# Sequence edits in a nanobody against a Sinomonas helicase-associated domain

The target is a helicase-associated domain-containing protein from Sinomonas.

Target sequence, possibly a single domain: MDEFMRRVLSRQITDISDAPQANDDAFLASVEGLRNFLSAKGRAPEAFCPDSEEALMGRWLELQKGHARSGTLCEQRRSVLEEILGPDWSIA

Starting nanobody, numbered sequentially along the chain: QVQLVESGGSLVQPGGSLRLSCAASGRPVSSLVTGWFRQAPGKEREFVAAIFGKRGLTNYADSAKGRFTLSRDNTKNTVYLQMNSLKPDDTAVYYCAAGSNSFDIREAGGYDYWGQGTQVTVSS

Folding the sequences together gives this model.
């Protein structure tokens, strides 16, 4: 019981230490990875594929789509992803 | 809602250069994925190059790399394909296409709007 609560609080503290500013840096780094992938491959990264680096990027993108569809993606982040992926990116 | 008009197709000698234009209307080219495809007689339509994203990210087919350059002029709402070192194998009808996302920019099925095509002929 205490170990479970420690894990939950530890995740919450980790989320806090990844405050919006720090998360913006990590978000923009992931966006640059996405830009590079799109330029190299001409397609979106797949969440389930043998290449672990592509799979991580694809799962990250699916997470962003989920946030967009649920209304929990802030307008700044939505705008950055629309810039790269187009206005219909979250519907797919 | 998006109209595309290609121009600039011509007869050129091998080794020559040509610039194709794709004038868009209805939406800013900065908000579109714009692709160039080509189709030679008796062959399937093939991807040449695409420009996408606000920064103008690009992707080129292997046959185009190092010889062709995409650019975009947002004030004229036009995308250009600069073709250098042209070869007889580049002879084709070139089509401009536009789509709303960059999920699969190398496939014709990812594009919703198409121009009528412009003929490029490379012949000695």
């Amino acid at each position: 019981m205490d170990e479970f609560m420690r894990r939950v609080l530890s995740r919450q503290i980790t989320d806090i230490s990844d405050a919006p500013q720090a998360n913006d840096d990590a978000f923009l780094a992931s966006v640059e990875g996405l830009r590079n992938f799109l330029s190299a491959k001409g397609r979106a990264p797949e969440a389930f594929c043998p290449d672990s680096e592509e799979a991580l990027m694809g799962r990250w993108l699916e997470l962003q789509k989920g946030h967009a569809r649920s209304g929990t993606l802030c307008e700044q982040r939505r705008s950055v992803l629309e810039e790269i992926l187009g206005p219909d990116w979250s519907i797919a | 809602q998006v109209q595309l008009v290609e121009s600039g197709g011509s007869l050129v000698q091998p080794g020559g250069s040509l610039r194709l234009s794709c004038a868009a209307s209805g939406r800013p080219v900065s908000s579109l994925v714009t692709g160039w495809f080509r189709q030679a007689p008796g062959k399937e339509r093939e991807f040449v190059a695409a420009i996408f994203g606000k920064r103008g990210l690009t992707n080129y087919a292997d046959s185009a790399k190092g010889r062709f350059t995409l650019s975009r002029d947002n004030t004229k709402n036009t995308v250009y394909l600069q073709m250098n070192s042209l070869k007889p194998d580049d002879t084709a009808v070139y089509y401009c296409a536009a789509g709303s996302n960059s999920f699969d920019i190398r496939e014709a099925g990812g594009y919703d709007y198409w121009g009528q095509g412009t003929q490029v002929t490379v012949s000695s």

No experimental measurements underlie the structures or binding outcomes described here; all are computed predictions.

Mutant 1. The edit is S to R at position 100, in the binder's CDR3, where serine lightly touches target L85, G86, P87 and D88. The predicted binding outlook is positive relative to the starting design, and this mutant becomes the running best. Arginine only grazes the first three of those residues, so its contacts do not explain the gain.

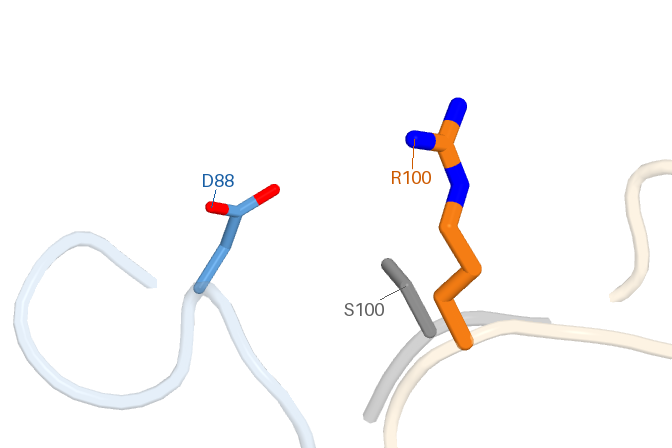
S to R at position 100 beside target D88, with the old side chain gray, the new one orange and the target blue. The close-ups each come from a single predicted structure, whose polar contacts are dashed; only those that persist from model to model count as bonds in the text.

Mutant 2. K to R at position 54 changes a CDR2 residue that rests against target E83. Given this edit, the mutant is expected to fall short of the running best in binding, and K54 stays. Arginine keeps both the positive charge and the packing, leaving no evident cause for the loss.

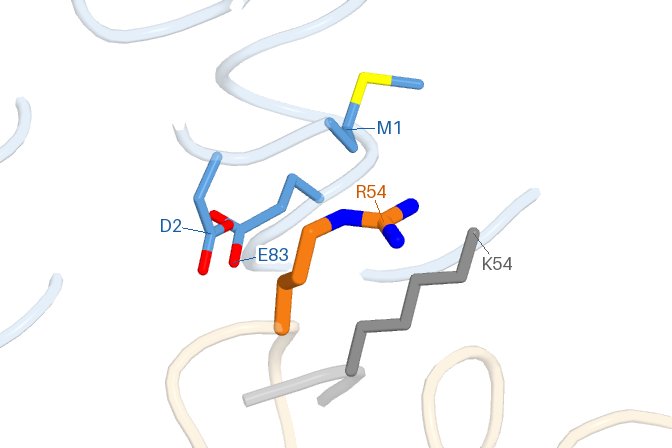
K to R at position 54, with target M1, D2 and E83.

Mutant 3. F to Y at position 52 adds a hydroxyl to a CDR2 ring lying against target L38. This mutant is predicted to be a far weaker binder than the running best and is discarded. It cannot be placed reliably on the target, perhaps because this hydrophobic contact leaves neither room nor a partner for a polar group.

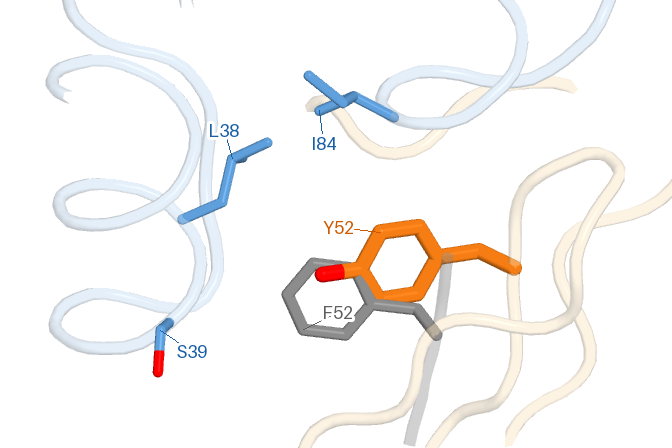
F to Y at position 52, with target L38, S39 and I84.

Mutant 4. D to Y at position 104 replaces a CDR3 aspartate that brushes target G42 and R43. Computed binding is essentially unchanged relative to the running best, so the edit is not kept. Tyrosine makes only marginal contact with target G42, suggesting that its ring adds little to the interface.

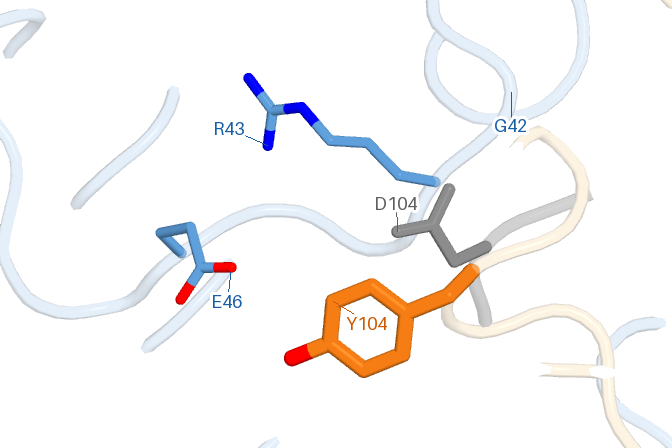
D to Y at position 104, with target G42, R43 and E46.

Mutant 5. R to S at position 55 removes a CDR2 arginine that forms a salt bridge with target E32 and lies against target R35 despite their like charges. The mutant is predicted to bind much less tightly than the running best and is set aside. No dependable bound arrangement emerges. Serine relieves the repulsion, but is uncharged and probably too short to replace the contacts.

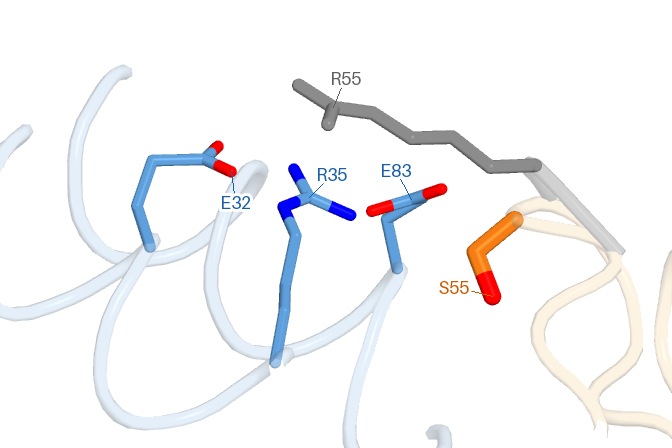
R to S at position 55, laid onto the earlier design's pose, with target E32, R35 and E83.

Mutant 6. Three CDR2 edits come together: F to L at position 52, G to E at position 53 and L to P at position 57. The original residues respectively contact target L38, skim E83 and lean on R35. So edited, the nanobody is expected to bind far less strongly than the running best, and none is retained. Its placement becomes uncertain. Loss of the ring, an acid near target E83 or a proline-constrained backbone could each contribute.

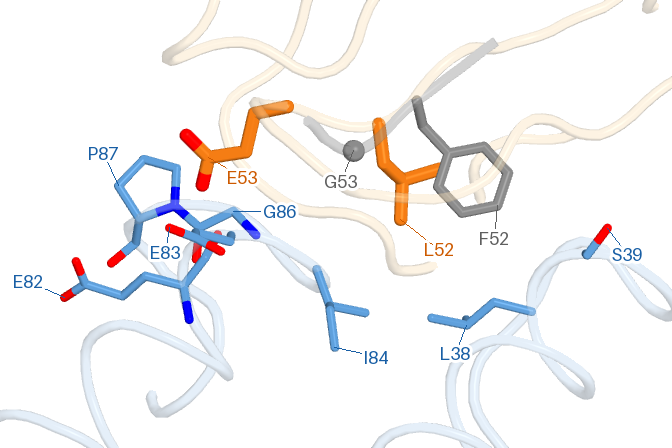
G to E at position 53 and F to L at position 52, with target residues including L38, E83 and I84.

Mutant 7. D to R at position 104 reverses the charge of the CDR3 residue bordering target G42 and R43. The predicted outlook for binding is favorable, and R104 joins R100 in the running best. Arginine merely brushes target G42, which does not account for the improvement. Removing the acid seems insufficient too, since tyrosine does that without benefit.

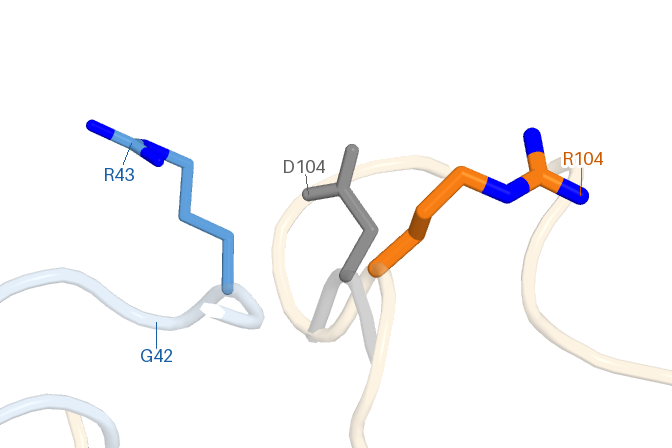
D to R at position 104, with target G42 and R43.

Mutant 8. G to M at position 53 adds a side chain where CDR2 just reaches target E83 and I84. With this edit, the mutant is expected to fall far short of the running best in binding, so glycine remains. No convincing complex forms in the model. The loop may need the small size or backbone freedom of glycine.

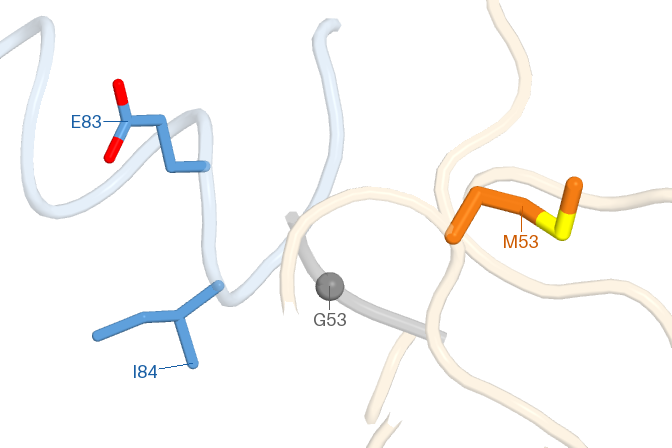
G to M at position 53, laid onto the earlier design's pose, with target E83 and I84.

Mutant 9. S to R at position 102 alters a CDR3 serine that hydrogen-bonds to the backbone of target I84 and pairs, main chain to main chain, with target L85. The mutant is modelled as a much weaker binder than the running best and is dropped. Its position on the target is unresolved; arginine is probably too bulky where the backbones approach so closely.

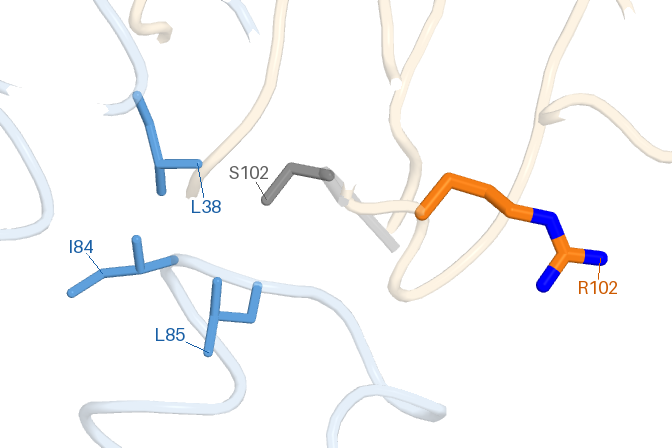
S to R at position 102, laid onto the earlier design's pose, with target L38, I84 and L85.

Mutant 10. I to V at position 105 shortens a CDR3 residue that sits against target G42 and shares a backbone hydrogen bond with it. Predicted binding improves relative to the running best, and V105 is carried forward. Both interactions persist. The smaller branched side chain may fit more comfortably, although the contacts show no difference.

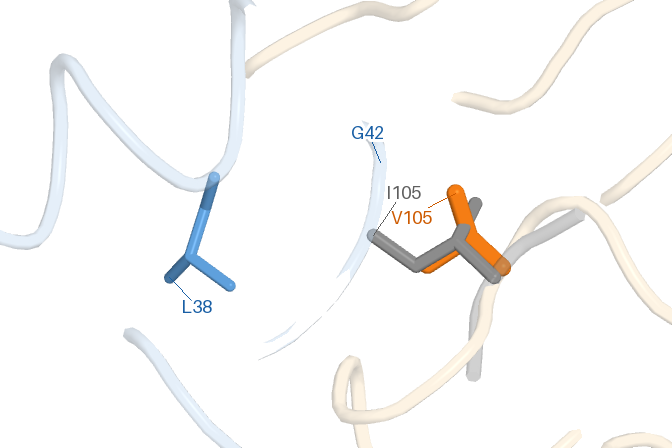
I to V at position 105, with target L38 and G42.

Mutant 11. R to P at position 104 replaces the CDR3 arginine that grazes target G42. The mutant is computed to bind far less tightly than the running best, and R104 stays. No reliable binding geometry is found. Proline restricts the backbone and may distort the neighboring binder residues F103 and V105, whose main chains bond to target A44 and G42.

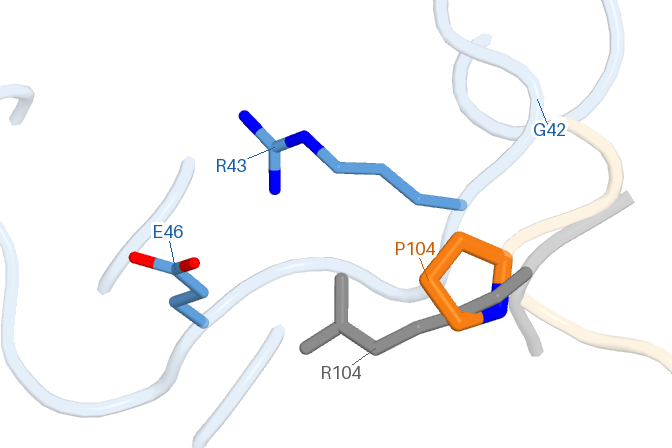
R to P at position 104, with target G42, R43 and E46.

Mutant 12. R to E at position 55 reverses the charge of the CDR2 residue paired with target E32 and pressed against target R35. With this edit, the nanobody is predicted to bind more strongly, and it becomes the running best. Glutamate gives up the E32 pairing but keeps the packing on R35 and forms a salt bridge with it. Turning repulsion into attraction, which serine cannot do, probably explains the gain.

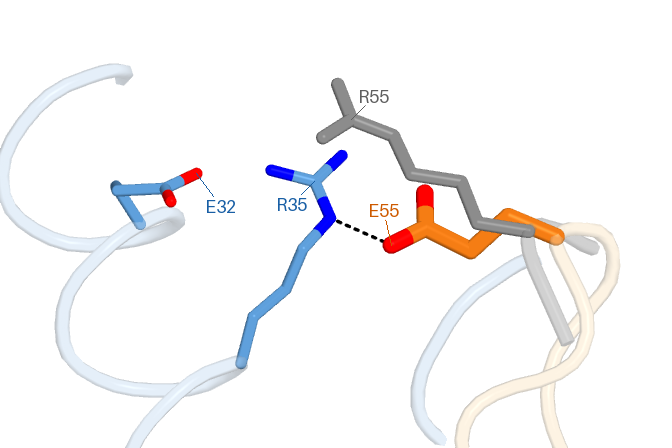
R to E at position 55, with target E32 and R35.

Mutant 13. The edits are V to A at position 33 in CDR1, with S to A at position 102 and F to L at position 103 in CDR3. Binder V33 has no consistent target contact, while S102 bonds to the backbone of target I84 and L85. Binder F103 bonds to the backbone of target A44 and nestles against A44, L61, L85, W89 and A92. The predicted binding outlook is positive, and all three enter the running best. Binder A102 loses the I84 bond but keeps the one to L85 and now packs there; L103 retains only the bond and packing with A44. Binder R100 gains packing on target P87 and a backbone hydrogen bond with D88. Smaller side chains may let CDR3 settle differently, but no single edit can be credited.

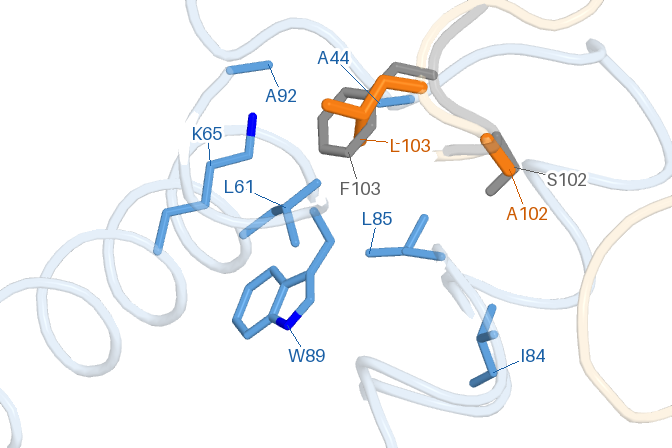
F to L at position 103 and S to A at position 102, with target residues including A44, I84, L85 and W89.

Mutant 14. This mutant combines S to F at position 31 in CDR1, K to R at position 54 and A to P at position 102. Binder S31 brushes target P87; K54 has packing, a backbone bond and a salt bridge with target E83; and A102 bonds to and rests on target L85. Given these edits, binding is expected to fall far below that of the running best, and none is kept. F31 and R54 preserve the earlier contacts, but P102 loses the backbone bond, and binder R100 loses its hold on target P87 and D88. Proline's lack of an amide hydrogen is a plausible cause, though R54 is also unfavorable alone.

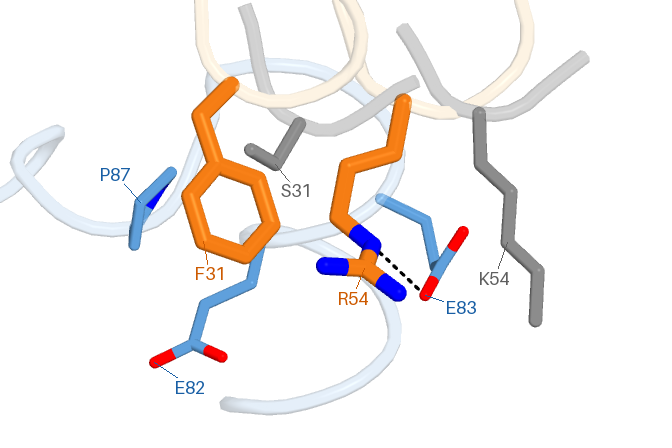
K to R at position 54 and S to F at position 31, with target E82, E83 and P87.

Mutant 15. T to Q at position 58 lengthens a CDR2 residue in slight contact with target S39. The mutant is predicted to be little different from the running best in binding, and T58 remains. Glutamine touches S39 just as lightly, suggesting a peripheral position.

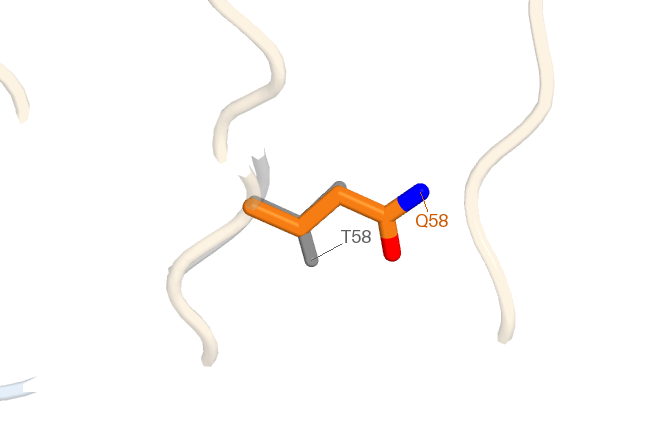
T to Q at position 58, with no target residue close enough to be drawn.

Mutant 16. S to N at position 31 changes the CDR1 serine that skims target P87. Modelled binding is about level with the running best, so the edit is not adopted. Asparagine makes the same faint contact, apparently too slight for this polar exchange to matter.

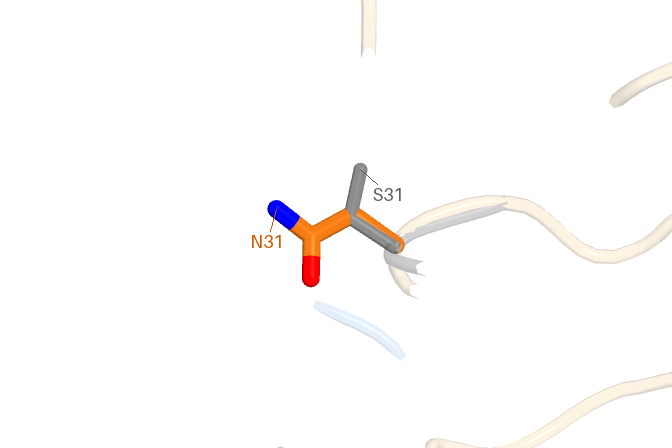
S to N at position 31, with no target residue near enough to appear.

Mutant 17. The edits are R to L at position 27 in CDR1, F to A at position 52 and R to Y at position 104. Binder R27 has no persistent target contact, F52 lies against target L38, and R104 grazes target G42 and R43. The mutant is predicted to bind less tightly than the running best and is not kept. Y104 gains packing on target R43 and a hydrogen bond to E46, but neither L27 nor A52 engages the target steadily, and binder N59 loses its bond to the backbone of target A40. The CDR2 losses may outweigh the new contacts, although the edits cannot be separated.

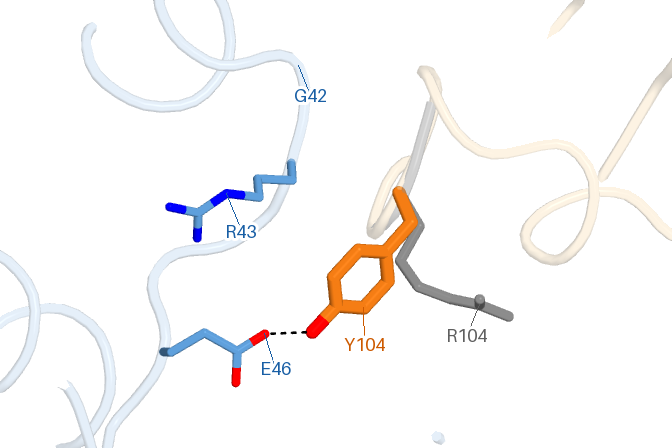
R to Y at position 104, with target G42, R43 and E46.

The best design overall is mutant 13, which has a confidently modelled interface and is predicted to bind far better than the starting nanobody. It differs from the start in carrying A33, E55, R100, A102, L103, R104 and V105.

Final sequence: QVQLVESGGSLVQPGGSLRLSCAASGRPVSSLATGWFRQAPGKEREFVAAIFGKEGLTNYADSAKGRFTLSRDNTKNTVYLQMNSLKPDDTAVYYCAAGRNALRVREAGGYDYWGQGTQVTVSS

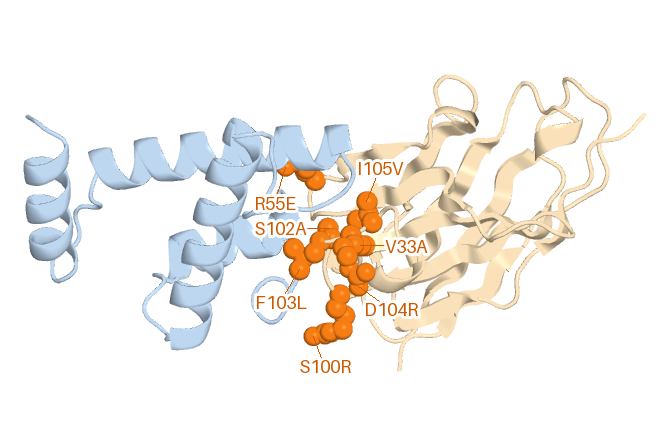
The final complex, with the target pale blue, the binder pale orange and side chains that differ from the start as orange spheres.

The predictions favor a binder whose CDR3 lies close along the target backbone, with R100, A102, L103 and V105 making main-chain hydrogen bonds to target D88, L85, A44 and G42, respectively. Arginine suits position 100, where it ultimately forms a salt bridge with target D88. Position 102 appears to need a small residue, position 103 accommodates a hydrophobic one that need not be aromatic, and position 105 prefers valine to isoleucine. Arginine is favored at position 104 for reasons that remain unclear.

In CDR2, the predictions favor phenylalanine at position 52 against target L38, glycine at 53, lysine at 54 beside target E83 and glutamate at 55 facing target R35. Binder L57, N59 and, in CDR3, R106 add contacts that are not tested individually. The models argue against tyrosine at position 52, bulk at 53 or 102, arginine at 54, serine at 55 and proline within the hydrogen-bonded stretch of CDR3.